Side-chain swaps in a minibinder for glycerol-3-phosphate cytidylyltransferase

The starting design is a 70-residue minibinder, two helices joined by a long loop, modelled against a bacterial glycerol-3-phosphate cytidylyltransferase.

Target sequence: MKKVITYGTFDLFHVGHIRLLKRLKSLGDYLIVAISTDDFNSLKGKKSFFSFAERKEIVESCKYVDLVIAENNWEQKRHDILNNQVNILGMGNDWSGKFDSLNDICEVIYLDRTESISSTQIKKELAIITPEKLAEIEYSVNNIFNVIRSLSGVNK

Starting binder sequence: SAIIRYLEGAKRYLEESQTLLAIADADDPYDFDYPDEPGDTEADRRRRTLRRVIEAIAQVEALLERYEAQ

The predicted pose of the binder on its target:
């Protein structure tokens, strides 16, 4: 049995995620998906729409996925690979080379990005973030931080 | 109090902003943990701003707890 593992957030699950998981499953016989917990996402400066439990439930329902585990920290990949007897680590090619140290215990494969035209069009039609709106948020966040520093009080 | 009202308003604004930014970020199926790099693409700006919004929410919540616990 050839086992494959990958890592990600898998929020707002759609056909693009299904296509990625199908590609990963095709590398072997058994696909393990490690999903970032809500606490780990917070440490990474991210917040998901769905909770870890909800994202896990959704991904477990995908026919290409055989096991879902939690990703709690940056350092667990070696342990996960050894503990689950994984043969292949699959990551996106934006990370090309970054996990090569794991080649001593498994094959590391970097996947080229594929984009769904449908997903891109949905983003454009639902996106309400204009450059002006982003600049407004940036400005407001700066102001809120200034007030936070004043209220936090430690002599500033 | 005026401080609590400000903090509650800031939290609502930040949560609304978080929702808008998170939609744009979460739709990427190749959402692997990207390093924090200097970049000036629109996506890079959104991701940096999202991280700042999340941090601000946490600090506002901490302050609300302090002021409400007096």
């Amino acid at each position: 049995m050839k086992k494959v593992i990958t890592y990600g957030t898998f929020d707002l699950f759609h056909v693009g995620h299904i296509r990625l998981l199908k590609r990963l499953k095709s590398l072997g016989d058994y696909l393990i998906v490690a999903i970032s917990t809500d606490d780990f996402n917070s440490l990474k400066g991210k917040k998901s729409f769905f909770s870890f439990a909800e994202r896990k439930e959704i991904v477990e329902s995908c026919k290409y996925v055989d096991l879902v585990i939690a990703e709690n920290n940056w350092e667990q990949k070696r342990h996960d690979i050894l503990n689950n007897q994984v043969n292949i680590l699959g990551m996106g090619n934006d990370w090309s080379g970054k996990f090569d140290s794991l080649n001593d215990i498994c094959e590391v494969i970097y996947l080229d990005r594929t984009e769904s035209i449908s997903s891109t069009q949905i983003k454009k039609e639902l996106a309400i973030i204009t450059p002006e709106k982003l600049a407004e948020i940036e400005y407001s966040v700066n102001n809120i931080f200034n007030v936070i520093r004043s209220l936090s009080g430690v002599n500033k | 109090s005026a401080i609590i009202r400000y903090l509650e308003g800031a939290k609502r604004y930040l949560e609304e902003s978080q929702t808008l930014l998170a939609i744009a970020d979460a739709d990427d199926p190749y959402d692997f943990d990207y390093p924090d790099e200097p970049g000036d693409t629109e996506a890079d700006r959104r991701r940096r701003t999202l991280r700042r919004v999340i941090e601000a929410i946490a600090q506002v919540e901490a302050l609300l707890e302090r002021y409400e616990a007096q």

Both binder helices lie along the target's helical stretch from L134 to L151. The end of helix 1 meets target L12 and F49, and the loop spreads over a patch that includes target H14, K46, W95 and R113. Residues belong to the binder unless marked as the target's.

All structures are computer-generated, and every effect on binding is predicted from them rather than measured. Each mutant is made from and compared with the reference, the best design so far, beginning with the starting design.

1. Problem: L50 in helix 2 only grazes target G45. If the L50->R mutant were built, would it bind better than the reference? Solution: Probably not; the two are predicted to be about even, and the swap is dropped. The arginine hydrogen-bonds to the backbone of target K47, but shifts elsewhere, including a lost hydrogen bond from D27 to target H14, may cancel the gain.

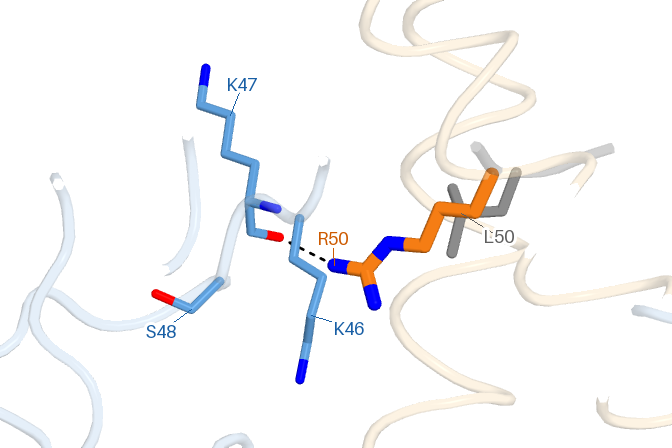
L50->R near target K46, K47 and S48, with the old side chain in gray, the new one in orange and target residues in blue. Each close-up shows one of several predicted models, with close polar atoms joined by dashes; a bond that most other predictions lack is treated as absent in the text.

2. Problem: In helix 1, I3 rests on target L151 and A24 brushes target K123. P35 in the loop lies against target W95, and A56 in helix 2 against target F145. Does I3->L + A24->I + P35->E + A56->G strengthen binding? Solution: No, predicted binding gets weaker, and the reference stays. L3 keeps the old contact and I24 reaches target I129, but E35 finds no steady partner and G56 hardly meets the target. Lost packing on two aromatic rings, or flexible glycine in a helix, could be responsible, though no swap is tested alone.

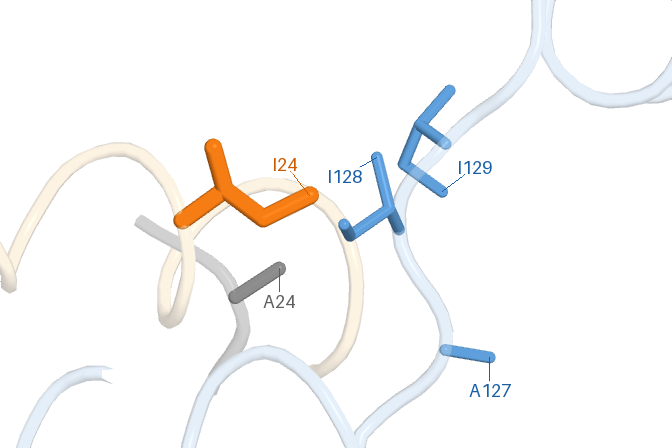
A24->I beside target A127, I128 and I129.

3. Problem: R45 in helix 2 leans on target L134 and forms a salt bridge with target E138. Is complex formation favoured or disfavoured by R45->I? Solution: Neither, by the prediction, so R45 stays. Isoleucine keeps the contact with target L134 and gives up the salt bridge, while F32 and Y34 gain contacts with target W95 and F99. The bridge may be worth little, or those gains may offset it.

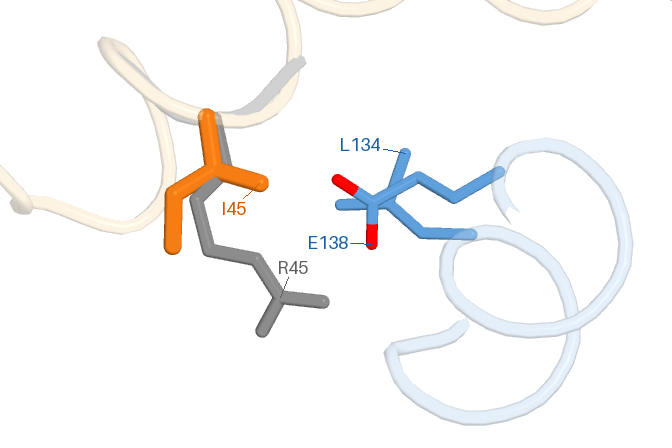
R45->I with target L134 and E138, the old binder laid onto the new pose.

4. Problem: S17 in helix 1 sits against target I137. Would the S17->A mutant outdo the reference? Solution: Probably not; they come out level in the model, and serine remains. Alanine touches the same isoleucine, which suggests that the hydroxyl adds little here.

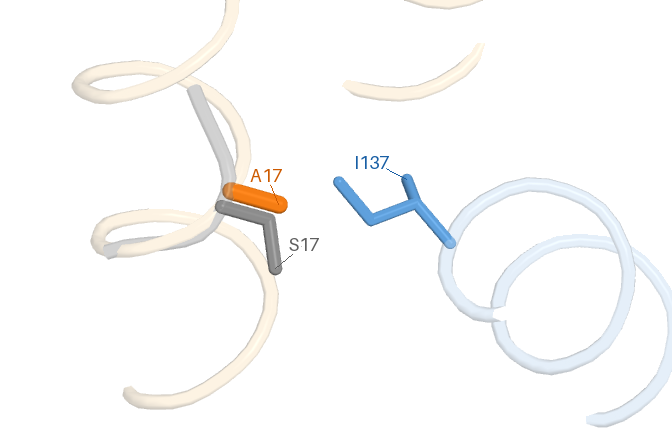
S17->A next to target I137.

5. Problem: Y30 in the loop lies against target L20 and R113, hydrogen-bonds to target R23, and makes a backbone hydrogen bond to target R113. Does Y30->N tighten binding? Solution: No, computed binding stays about the same, and the reference is unchanged. Asparagine only skims target L20, and the binder's own L20 loses target I128. The contacts do not explain why so much can go at so little cost.

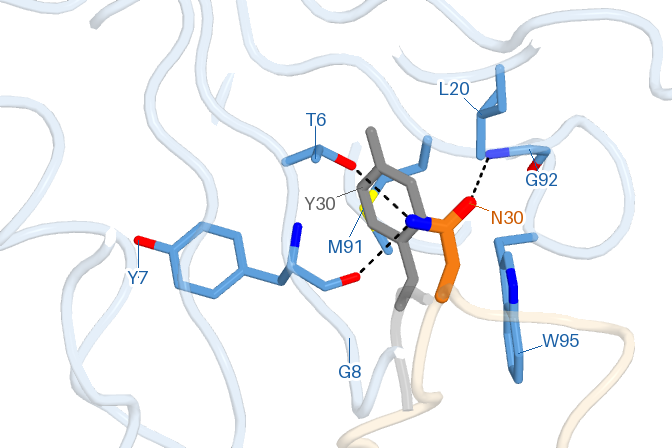
Y30->N among target Y7, L20, M91 and W95, with the old binder superimposed on the new pose.

6. Problem: D27, at the end of helix 1, makes a backbone hydrogen bond to target H14. Does D27->L favour or disfavour the complex? Solution: It is predicted to favour it, and this mutant becomes the reference. Leucine keeps the backbone bond and adds packing against target L12 and L126. Elsewhere, A26 reaches target F49 and D33 gains a salt bridge with target K46. A nonpolar side chain probably suits the two target leucines better than a carboxylate, which is costly to take out of water.

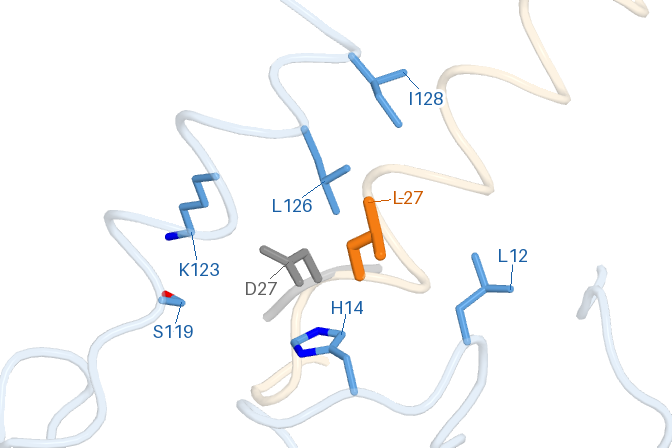
D27->L with target L12, H14, K123 and L126.

7. Problem: P29 in the loop nestles against target H14, G16 and H17. Assuming the P29->S mutant were built, would it beat the reference? Solution: Probably not; it is expected to fall short, so proline stays. Serine makes only glancing contact with target R113, and D28 trades its salt bridge with that arginine for one with target K123. The proline ring likely provides both a packing surface and a restraint on the loop's shape.

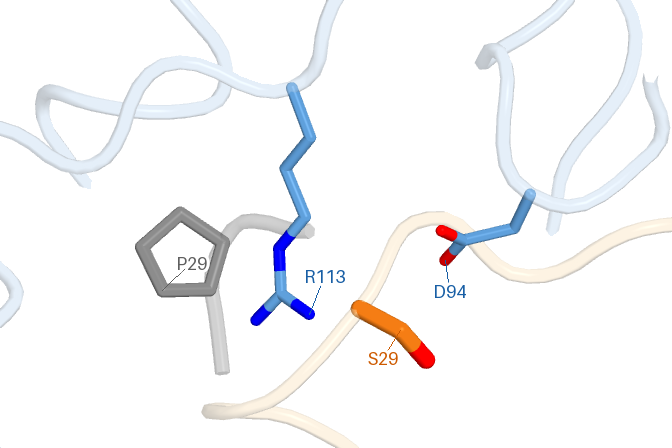
P29->S near target D94 and R113, with the old binder overlaid on the new pose.

8. Problem: A26, late in helix 1, fits against target D11, L12 and F49. Does A26->Y strengthen binding? Solution: No, modelled binding weakens, and the swap is discarded. Tyrosine touches target L12, S48 and F49, but A22 and I23 both lose their contact with that phenylalanine. The large ring seems to crowd its neighbours off the surface.

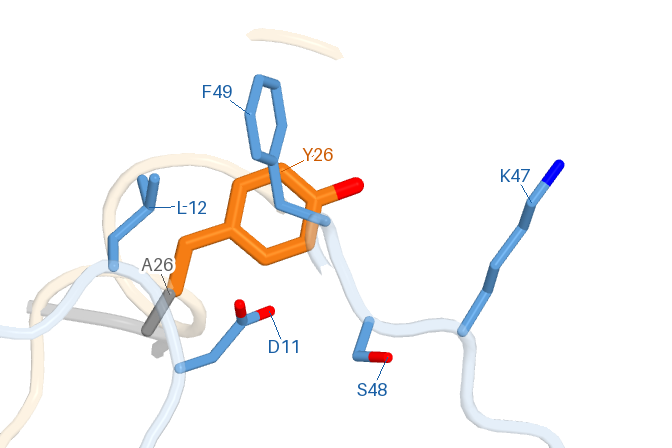
A26->Y beside target D11, L12, S48 and F49.

9. Problem: The reference still has A26 against target D11, L12 and F49. Is complex formation helped or hindered by A26->H? Solution: Hindered, according to the prediction, and alanine is retained. Histidine hydrogen-bonds to target D11 and meets target L12, S48 and F49, yet A22 and I23 again part from target F49. The same loss with two different rings points to size as the likely trouble.

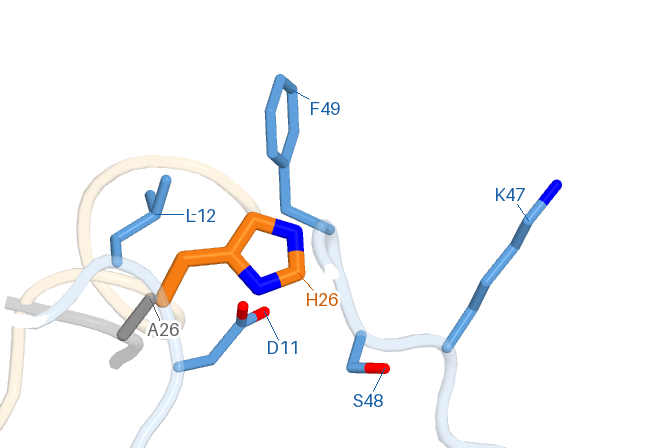
A26->H beside target D11, L12, S48 and F49.

10. Problem: The binder's L20, in helix 1, rests on target I128 and I129. Would the L20->E mutant bind better than the reference? Solution: Most likely, yes; predicted binding improves, and it is the new reference. Glutamate still lies against target I129, and R47 picks up a contact with target W95. The contacts give no clear reason, though the negative charge may suit nearby target K133.

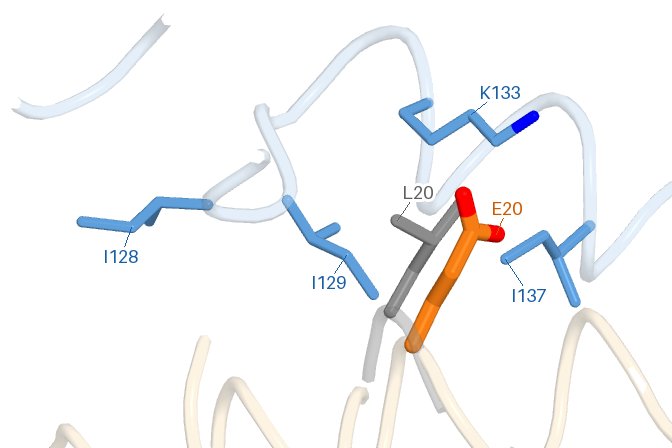
L20->E with target I128, I129, K133 and I137.

11. Problem: Y13 in helix 1 touches and hydrogen-bonds to target S140. In the loop, Y30 contacts target L20, R23 and R113, and E37 lies on target W95, while L50 in helix 2 has no steady partner. Does Y13->Q + Y30->F + E37->M + L50->R strengthen binding? Solution: Yes, computed binding is stronger, and all four swaps enter the reference. Q13 keeps the hydrogen bond, F30 sits against target L20, G92 and R113, and M37 just brushes target K98. R50 bonds to the backbone of target K47, despite the like charge of target K46 close by. D31 and Y34 gain packing on target T9 and W74, so a better-seated loop may contribute. No single swap can take the credit, and L50->R alone makes little difference in the starting design.

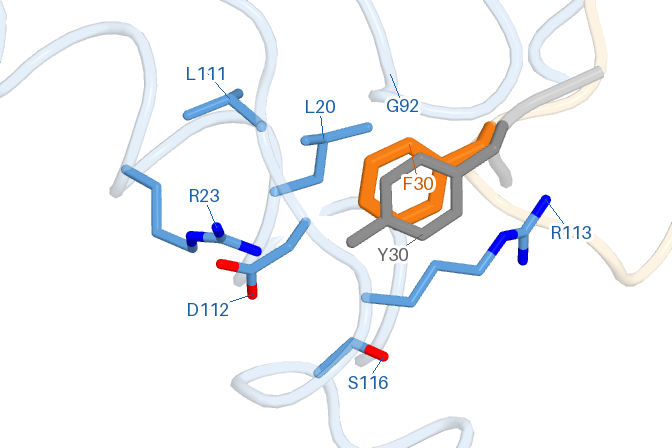
Y30->F among target L20, R23, G92 and R113.

12. Problem: L27 touches target L12 and makes a backbone bond to target H14. In the loop, D28 forms a salt bridge with target R113, Y34 lies among target W74, W95 and F99, and M37 grazes target K98. Is the complex favoured or disfavoured by L27->Q + D28->S + Y34->W + M37->Q? Solution: Strongly disfavoured in the model, and none is kept. Q27 adds hydrogen bonds to target H17 and L126 but leaves target L12. S28 loses the salt bridge, W34 holds only target F99, and Q37 remains marginal. P29 also slips off target H14 and G16. Several loop anchors appear to loosen together, and the blame cannot be divided among the swaps.

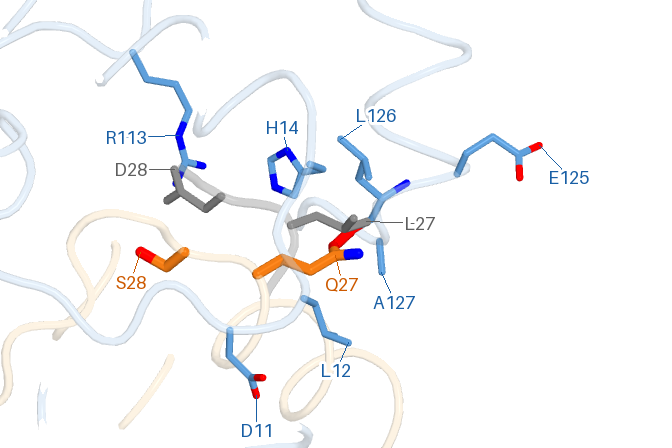
L27->Q + D28->S with target L12, H14, R113 and L126.

13. Problem: In helix 1, L14 meets target I144, S17 meets target I137, and A24 just reaches target I129. Y34 contacts target W74, W95 and F99. If built, would L14->Y + S17->M + A24->W + Y34->W beat the reference? Solution: Probably not; it is predicted to fall far short, and the reference stands. Y14 adds contacts with target S140 and V141, M17 stays on target I137, and W24 rests on target I129. W34 shifts to lie against target K44, K46 and W95. Meanwhile A10 loses target I144, and Q13 and D31 lose hydrogen bonds to target S140 and T9. Four larger side chains together may disturb a close fit, even though each finds a partner.

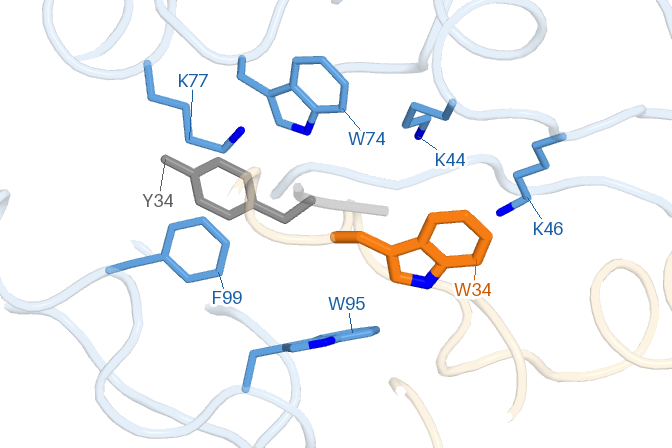
Y34->W among target K44, K46, W74, W95 and F99.

14. Problem: F30 in the loop sits against target L20, G92 and R113. Does F30->I strengthen binding? Solution: No, predicted binding gets much weaker, so phenylalanine stays. Isoleucine touches the same residues, although D31 loses a hydrogen bond to target T9. These contacts hardly account for so large a drop. Since asparagine is tolerated here in the starting design, losing the ring is an incomplete explanation; branching next to the backbone may strain the loop.

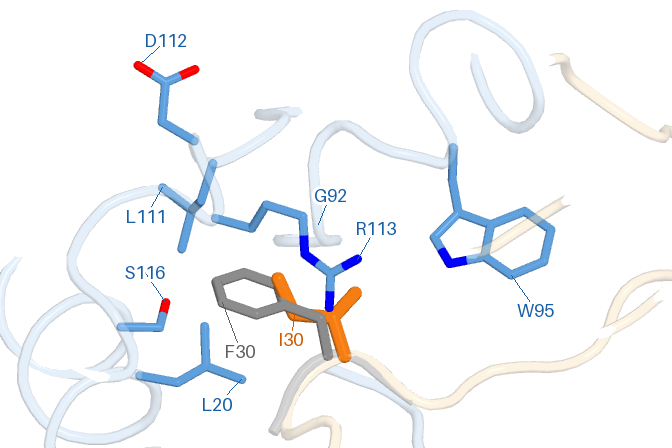
F30->I near target L20, G92 and R113.

15. Problem: E55 in helix 2 lies against target F145. Is complex formation favoured or disfavoured by E55->D? Solution: Neither; it is computed to be about the same, and E55 remains. The shorter aspartate has the same charge and still reaches the ring, which probably explains the tolerance.

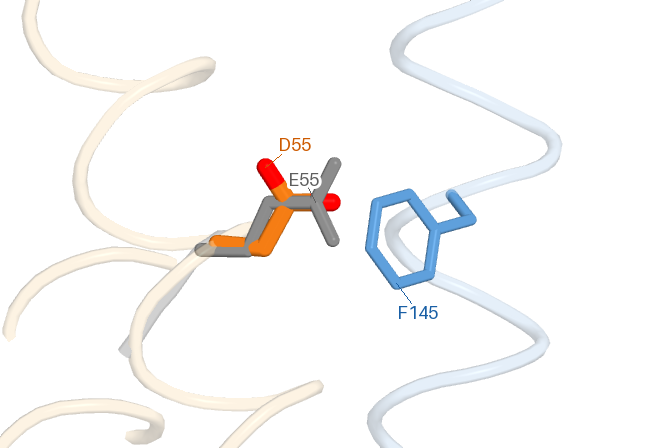
E55->D next to target F145.

16. Problem: Y34 in the loop nests among target W74, W95 and F99. Would the Y34->F mutant outperform the reference? Solution: Probably not; they are expected to be even, and tyrosine is kept. Phenylalanine holds the same aromatic partners and also touches target K98, suggesting that the hydroxyl is dispensable.

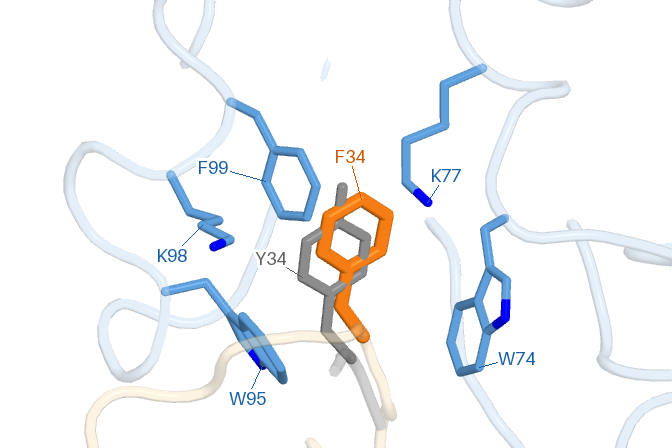
Y34->F among target W74, W95, K98 and F99.

The best design overall is mutant 11, which carries Y13->Q + L20->E + D27->L + Y30->F + E37->M + L50->R. It is predicted to bind far better than the starting design, and its interface is modelled with confidence.

Final binder sequence: SAIIRYLEGAKRQLEESQTELAIADALDPFDFDYPDMPGDTEADRRRRTRRRVIEAIAQVEALLERYEAQ

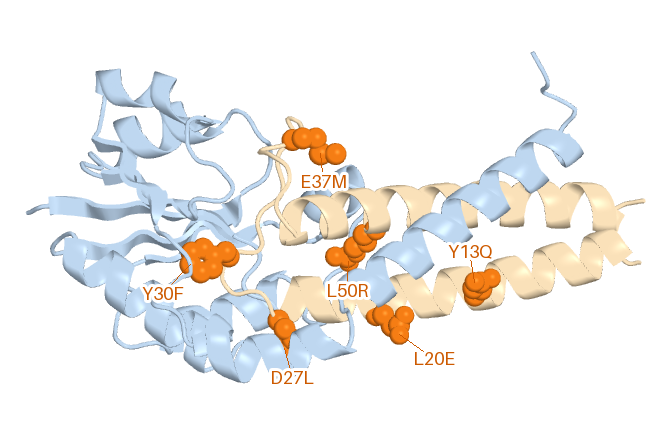
The whole final complex, with the target in pale blue, the binder in pale orange and the side chains that differ from the start as orange spheres.

What does this target want from a binder? At the end of helix 1, the predictions favour a small alanine at 26 against target L12 and F49, a nonpolar leucine at 27 beside target L12, and then proline at 29 against target H14, G16 and H17. They also favour glutamate over leucine at 20, where the final model shows a salt bridge with target K133. Each of these preferences rests on a swap tested alone.

Further along the loop, phenylalanine at 30 is much preferred to isoleucine, and either tyrosine or phenylalanine at 34 suits target W74, W95 and F99. In the best model, F32 also packs on target Y7, M91 and W95, and the acidic D28, D31 and D33 pair with target R113, K46 and K44. Both helices present largely nonpolar side chains, including A10, L14, A56, V60 and L63, to target I144, F145 and I148. These further contacts appear to carry much of the interface, but are not tested one by one.

The swaps tried alone at 17, 45, 50 and 55 make little predicted difference. The predictions argue against bulky rings at 26, serine at 29 and isoleucine at 30. They also disfavour combinations that strip away loop contacts or enlarge several interface side chains at once, including both that place tryptophan at 34.